A glutamate on a loop of the YbjN domain-containing protein from a Chlamydiota bacterium marked the binding site, contacting consecutive residues in CDR3 of the starting nanobody. Beside it, the target's strands presented a surface rich in aromatic and aliphatic side chains. All structures were computed, and outcomes came from comparing predicted interfaces, not from measurement.

Target sequence: MGRKKRAVSIPLNQNALLQFLNQKDFHPLFQKETDQTYLVMNIGEYEVPLFFLIRSENSLLQTLAYLPYQLQEKTLGETARLLHLLNKELDMPGFGLDEKEDLMFYRCVIPCVDGKISEELLLTYISCTRLACETFMGAIGTILSGSASIDELLKGKNE

Starting nanobody: QVQLQESGGGLVQAGDSLRLSCTTSGSTSSIKATGWFRQAPGEEREFGASITVDGNTYYADSVKGRFTISRDNAKNTVYLQMNSLKAEDTAVYYCAASLVGFRRSEAAAAYWGQGTQVTVSS

A model of the two together, with the target as the first chain:
């Protein structure tokens, strides 16, 4: 299926997502066990899986990129505060964590009117997700490890 | 990129033991955690056990004390030793692997095996 003009939409289902992403050379994978399409993004030296979940009777697309970090009890509070502060500055937030499952992610939720999603919007959310991870994974790692405090990071930035 | 192959399933009687194996091949250096999930007919898939590359292990309450997960890095294989099996352990057992780690949730699992049947008769 070739690329169409700007107003083009695809139906919100896993097969259509898979076909679209293949057409765009994202090299998507399909996971039969969960009925989900996903990408593996290469961000610096890390591999970051990005999952596409369809919810609410094909009216809601959720994208979840999982960061390759393990939460640490000593820095958990500082890490959570950093994610909150980053989300305030993001256009399409945002970062989150699951303390119970030891997972950190970047999650977007996209309402899809009439069970469709614009091709341009889908590409925009993928790009925004990659950019957020690229931009902030370093700072998140620094805070998570305890190598710096949020105050130290903010002082350097404001200079 | 990564392929998972389960083996070791079968038919056993209650009280018996069984060891499942999950062998990974391909680009295995990216795997940060491997786990076992099981699905009985007509039920949702549920967590059994998991192990991280750092050696941390997690178990569902229903199997804790009876199942032991372990890893042999030289063979790229994760084992699930299942002791004191019960009829309610009957299920298809799937191994799954994650690029980022996980404890009990399959949410971050990127790779799955085809499953191996375990049947425990009374």
């Amino acid at each position: 299926m070739g690329r169409k003009k700007r107003a083009v939409s695809i139906p919100l289902n896993q097969n259509a997502l898979l076909q679209f992403l293949n057409q765009k050379d994202f090299h998507p994978l399909f996971q039969k066990e969960t009925d989900q399409t996903y990408l593996v993004m290469n961000i610096g030296e890390y591999e970051v899986p990005l999952f596409f979940l369809i919810r609410s009777e094909n009216s809601l697309l959720q994208t979840l990129a999982y960061l390759p970090y393990q939460l640490q009890e000593k820095t958990l509070g500082e890490t959570a505060r950093l994610l909150h502060l980053l989300n305030k500055e993001l256009d399409m937030p945002g970062f989150g964590l699951d303390e119970k499952e030891d997972l950190m992610f970047y999650r977007c939720v996209i309402p899809c009117v009439d069970g469709k999603i614009s091709e341009e919007l889908l590409l925009t959310y993928i790009s925004c997700t990659r950019l957020a991870c690229e931009t902030f994974m370093g700072a998140i790692g620094t805070i998570l490890s305890g190598s710096a405090s949020i105050d130290e990071l903010l002082k350097g930035k404001n200079e | 990129q990564v392929q998972l192959q389960e083996s070791g399933g079968g038919l056993v009687q209650a009280g018996d033991s069984l060891r499942l194996s999950c062998t990974t091949s391909g680009s295995t250096s990216s795997i940060k955690a491997t786990g076992w999930f099981r699905q009985a007919p007509g039920e949702e898939r549920e967590f059994g056990a998991s192990i991280t590359v750092d050696g941390n292990t997690y178990y569902a309450d229903s199997v804790k004390g009876r199942f032991t997960i372990s890893r042999d890095n030289a063979k790229n294989t994760v084992y699930l030793q299942m002791n004191s099996l019960k009829a309610e352990d009957t299920a298809v057992y799937y191994c799954a692997a994650s690029l980022v780690g996980f404890r009990r949730s399959e949410a971050a699992a990127a790779y799955w095996g085809q499953g191996t049947q375990v049947t425990v008769s009374s």

Residues were numbered sequentially along each chain, not by an antibody scheme. At the outset, binder Arg103, Arg104 and Ser105 met that glutamate, Glu101, while binder Leu99, Val100, Ala108 and Ala110 lay across target Tyr38, Val40, Pro49 and Tyr66.

## A107R, A108L and A110L

Replacing three CDR3 alanines through A107R, A108L and A110L gave a better predicted binder, which became the incumbent. Where alanine had made little contact, Arg107 hydrogen-bonded to target Tyr66 and made a backbone hydrogen bond with target Gln36. Leu108 lay against target Tyr66 and Glu101, and Leu110 traded backbone hydrogen bonds for wider packing across target Tyr38, Pro49 and Phe51. The larger side chains probably covered this surface more fully, although their contributions were not separated.

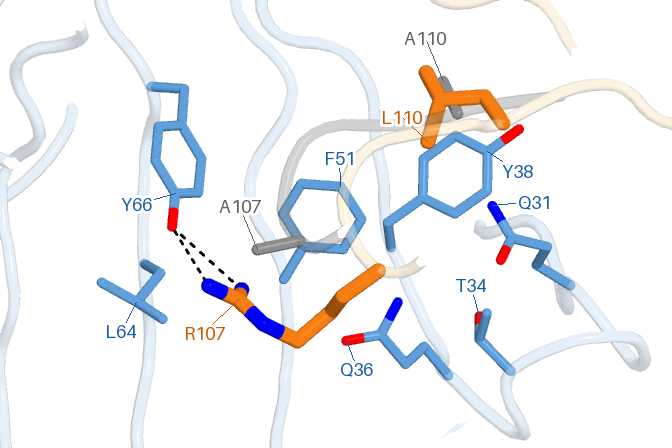
A110L and A107R near target Gln36, Tyr38, Phe51 and Tyr66, with old side chains gray, new ones orange and target residues blue. Each close-up shows one of several predicted models, with close polar atoms joined by dashes; only those that persist from model to model count as bonds in the text.

## V100L, G101D and Y111H

With V100L, G101D and Y111H in CDR3, the modelled interface deteriorated sharply. Leu100 reached target Pro68 but lost valine's packing with target Tyr66 and Leu103. Asp101 gave up a backbone hydrogen bond with target Gln70, and binder position 111 remained peripheral. An added negative charge near the target's acidic loop may have contributed.

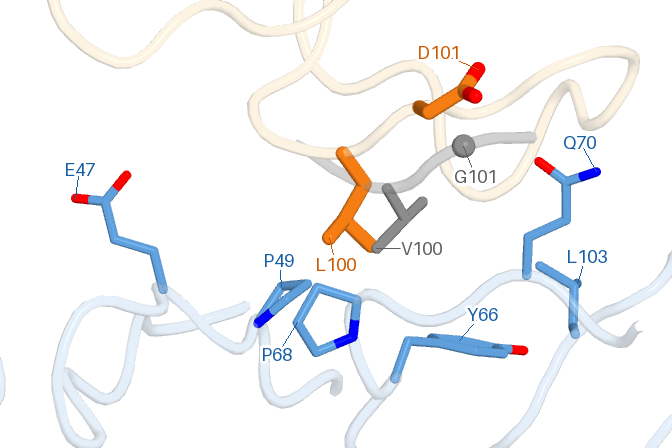
V100L and G101D beside target Pro49, Tyr66, Pro68 and Gln70.

## F102P

The CDR3 mutation F102P was predicted to be severely damaging. Phe102 had only grazed target Glu101 and Leu103, so its contacts did not explain why the mutant could not be placed reliably. Proline may have imposed an unsuitable backbone shape here.

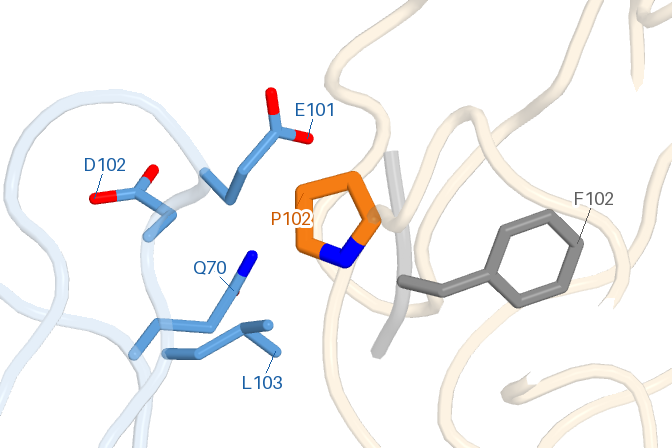
F102P near target Glu101, Asp102 and Leu103.

## R107L

R107L came out far behind in the prediction. No dependable binding arrangement emerged. Arginine at this CDR3 position had engaged target Gln36 and Tyr66, and leucine plausibly lacked the reach and polarity to replace it.

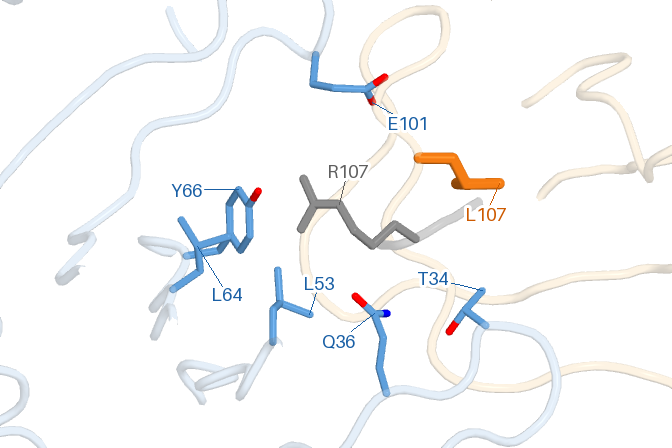
R107L, overlaid on the earlier design's pose, with target Thr34, Gln36 and Tyr66.

## S30G, R103K and E106M

S30G in CDR1, with R103K and E106M in CDR3, came out ahead in the prediction, and all three were carried forward. Lys103 preserved the salt bridge to target Asp102, and Met106 rested on target Thr34 as glutamate had. Gly30 lost serine's hydrogen bond to target Glu47, against which binder Leu99 now packed, and binder Arg45 lost its hydrogen bond to target Glu33. These contacts did not clearly explain the gain, though removing a negative charge near that last glutamate may have helped.

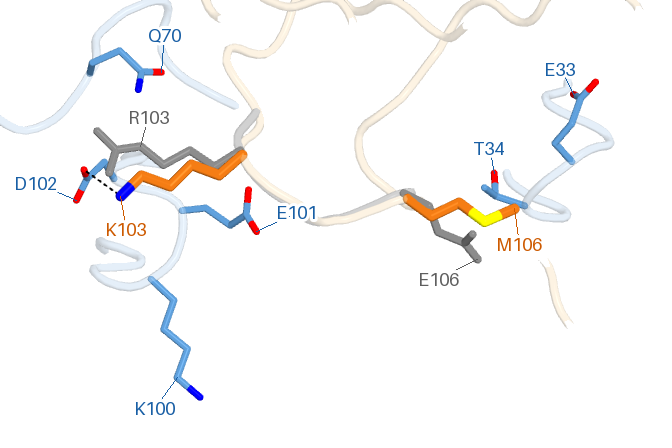
R103K and E106M with target Glu33, Thr34, Glu101 and Asp102.

## G101N, K103N and Y111R

The CDR3 mutant carrying G101N, K103N and Y111R was a much poorer predicted binder. Neutral Asn103 could not keep the salt bridge to target Asp102, and binder residues 103 to 105 lost their backbone hydrogen bonds with target Glu101. Asn101 made only glancing contact. New interactions, including a hydrogen bond from Arg111 to target Tyr38, apparently did not compensate.

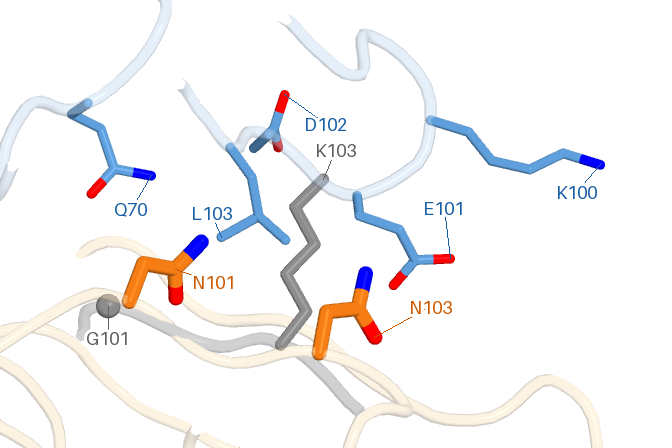
K103N and G101N near target Gln70, Glu101 and Asp102.

## G101P

G101P alone improved the modelled interface and joined the incumbent. Glycine at this CDR3 position had by then only brushed the target, whereas proline nestled against target Pro68, Tyr69, Gln70 and Leu103 and made a backbone hydrogen bond with the glutamine. Binder Asn56 and Tyr58 also gained hydrogen bonds to target Gln70, and binder Lys32 reached target Pro68. The ring probably both filled space and steadied the loop.

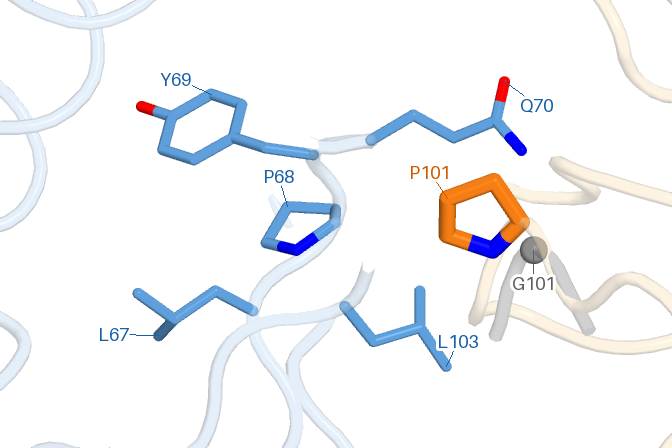
G101P among target Pro68, Tyr69, Gln70 and Leu103.

## P101F, L108D and L110K

Together, P101F, L108D and L110K were expected to reduce affinity greatly. The binder's placement became uncertain, leaving the new contacts unknown. The CDR3 leucines had covered target Tyr38, Pro49, Phe51 and Tyr66, where burying charges was probably costly, and the closely packed proline was removed at the same time.

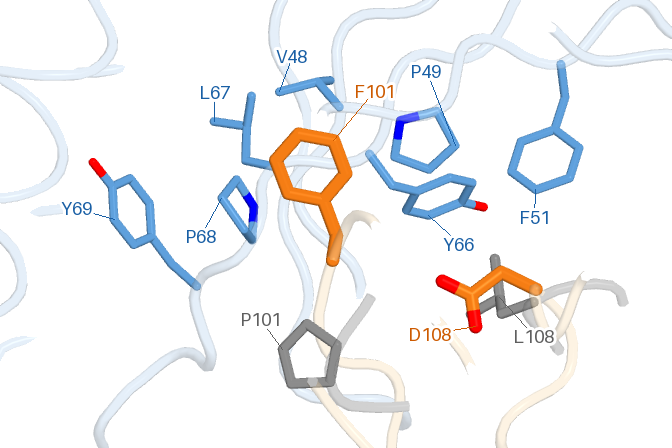
P101F and L108D, superimposed on the earlier design's pose, near target Phe51, Tyr66 and Pro68.

## Y58S, R107Y and A109P

Y58S in CDR2, combined with R107Y and A109P in CDR3, fell behind in the prediction. Ser58 lost the hydrogen bond to target Gln70. Tyr107 lay against target Thr34 and Gln36 without the former backbone hydrogen bond, and binder Met106 left target Glu33 and Thr34, perhaps displaced by the ring. Pro109 retained the backbone hydrogen bond with target Gln31.

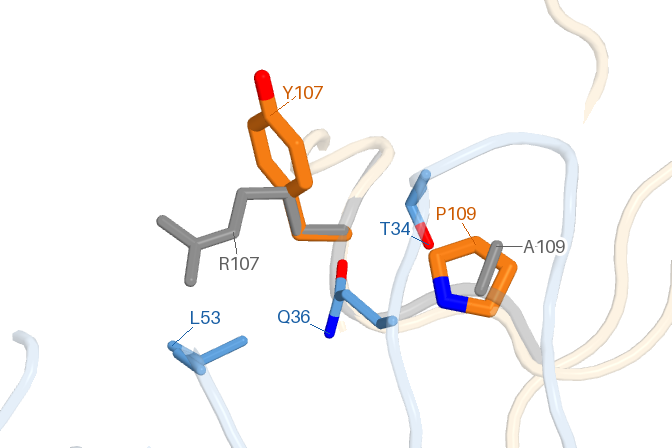
R107Y and A109P with target Thr34, Gln36 and Leu53.

## P101T

After P101T, the modelled interface deteriorated markedly. Of proline's packing partners, threonine kept only target Gln70, which lost its hydrogen bonds with binder positions 56, 58 and 101. Binder Arg104 also lost its backbone bond with target Glu101. These wider losses suggested that proline organized contacts beyond its own.

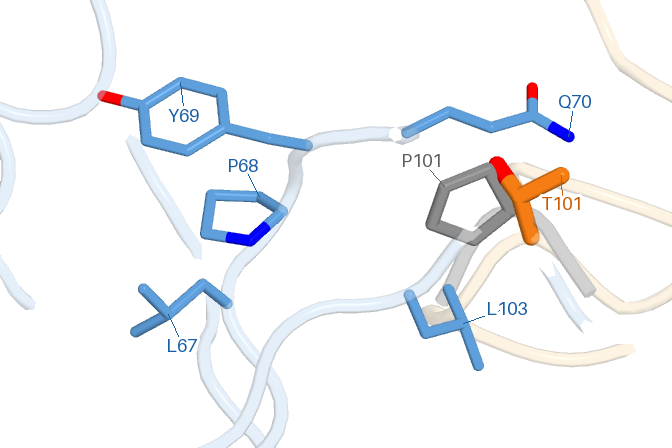
P101T beside target Pro68, Tyr69, Gln70 and Leu103.

## P101G, K103R and L108A

Restoring three starting residues through P101G, K103R and L108A produced a far poorer predicted binder. Arg103 kept the salt bridge to target Asp102, and Ala108 still touched target Tyr66. Gly101, however, lacked proline's packing, and the hydrogen bonds to target Gln70 disappeared. Losing proline was thus a likely cause, although this mutant did not isolate it.

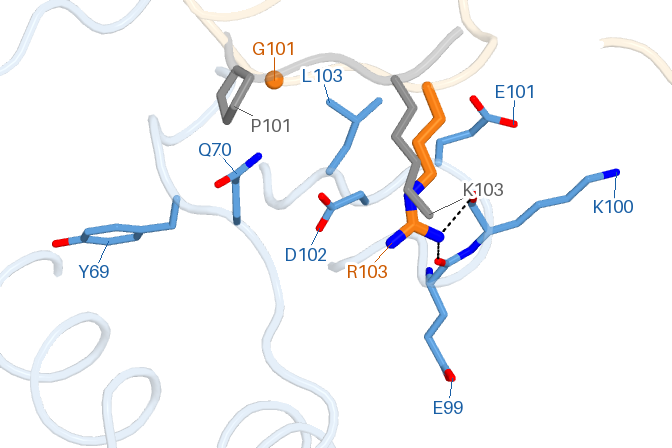
K103R and P101G near target Gln70, Lys100, Glu101 and Asp102.

## K103M, A109F and L110F

The CDR3 combination of K103M, A109F and L110F was predicted to be highly damaging. It yielded no trustworthy model of the complex. Methionine removed the charge that had paired with target Asp102, while adjacent phenylalanines may have crowded the surface around target Gln31 and Tyr38.

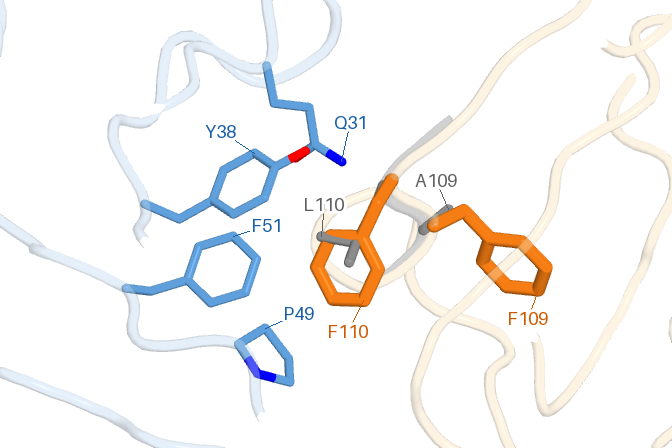
L110F and A109F with target Gln31, Tyr38, Pro49 and Phe51.

## Y58E

Y58E in CDR2 was predicted to be tolerated, roughly matching the incumbent, and was not adopted. Glutamate lost tyrosine's hydrogen bond to target Gln70 and found no lasting partner. That bond therefore seemed dispensable, and its loss was unlikely to explain the earlier mutant containing Y58S.

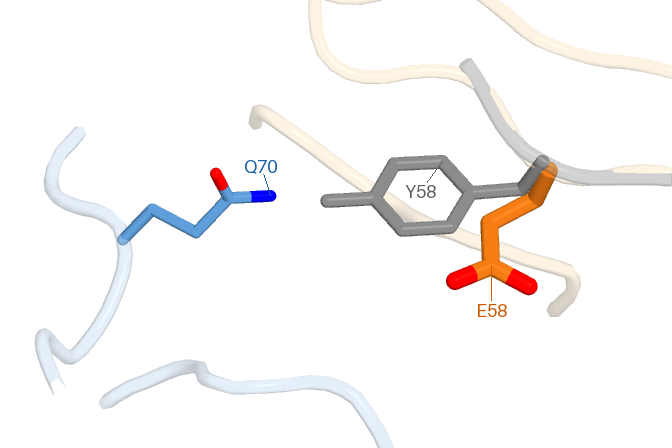
Y58E near target Gln70.

## L110H

The single CDR3 mutation L110H was expected to reduce affinity. Histidine still covered target Tyr38, Pro49 and Phe51, but the backbone hydrogen bond with target Gln31 was lost. Its polar ring probably suited this hydrophobic patch less well than leucine did.

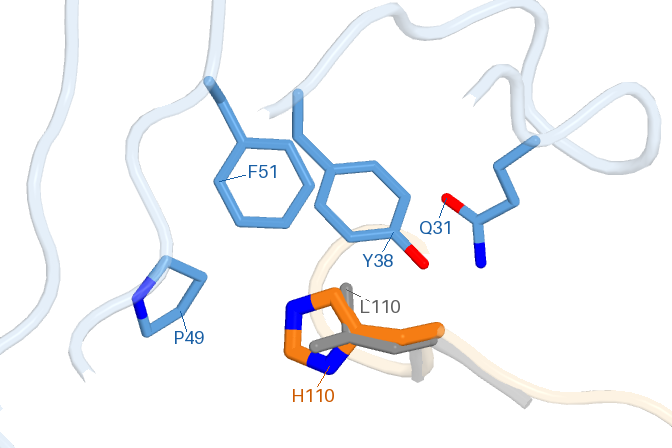
L110H beside target Gln31, Tyr38, Pro49 and Phe51.

## R104L

The prediction put R104L, also in CDR3, far behind the incumbent. Leucine made no sustained contact where arginine had formed a backbone hydrogen bond with target Glu101, and binder Pro101 lost its bond with target Gln70. Because both bonds involved backbone, the arginine side chain may have acted indirectly, through loop shape or attraction to the acidic surface.

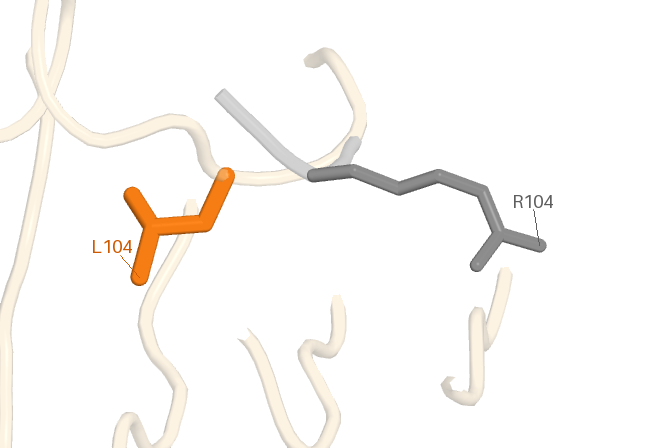
R104L, with the old binder overlaid on the new pose and no target residue near enough to draw.

## K32R, T34M and A109F

K32R and T34M in CDR1, with A109F in CDR3, made a poorer predicted binder. Binder residue 32 moved from target Pro68 to target Tyr46, while binder residue 34 still had no regular partner. Phe109 kept the backbone hydrogen bond with target Gln31, and binder Phe102 gained packing against target Leu103. These changes offered no clear explanation.

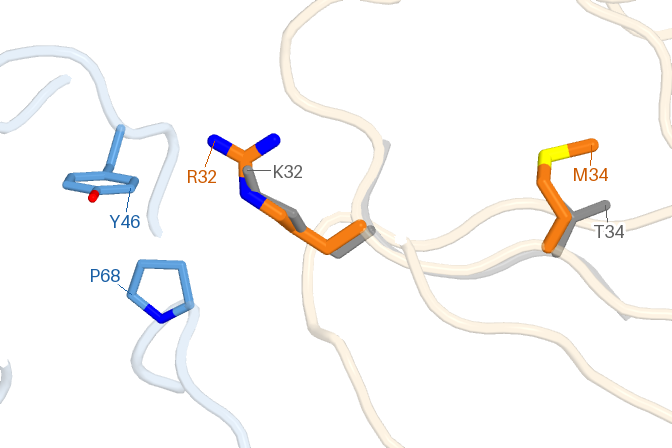
K32R and T34M with target Tyr46 and Pro68.

## The resulting design and the target's preferences

The best design carried S30G, G101P, R103K, E106M, A107R, A108L and A110L. It was a far better predicted binder than the starting nanobody, with a confidently modelled interface.

Final sequence: QVQLQESGGGLVQAGDSLRLSCTTSGSTSGIKATGWFRQAPGEEREFGASITVDGNTYYADSVKGRFTISRDNAKNTVYLQMNSLKAEDTAVYYCAASLVPFKRSMRLALYWGQGTQVTVSS

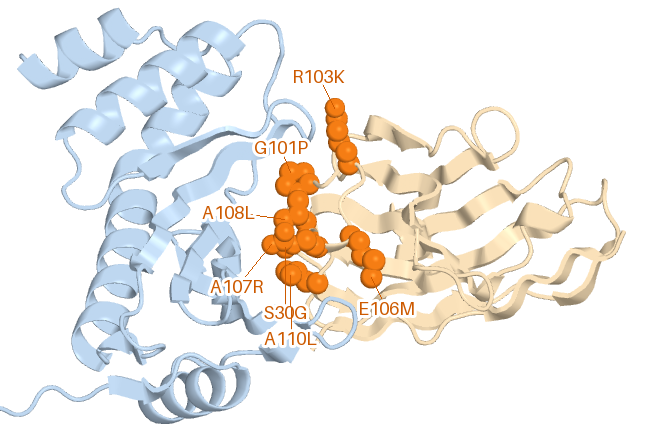
The final complex, with the target pale blue, the binder pale orange and side chains differing from the start as orange spheres.

The predictions favored an interface carried by CDR3, with hydrophobic residues over the target's strands and positive charge near its acidic loop. Aliphatic side chains at binder positions 99, 100, 108 and 110 covered the surface around target Tyr38, Pro49, Phe51 and Tyr66. Lysine or arginine at binder position 103 paired with target Asp102, and arginine was preferred to leucine at binder positions 104 and 107, beside target Glu101 and Gln36 respectively. Proline at binder position 101, set against target Pro68 to Gln70, gave the only gain traced to a single mutation.

The predictions argued against proline at binder position 102, threonine or glycine at 101, and histidine at 110. Less directly, combined mutants disfavored charges at 108 and 110 and a neutral residue at 103. Binder position 58 tolerated glutamate, but the favored design kept CDR3's backbone hydrogen bonds with target Gln31, Gln36, Gln70 and Glu101.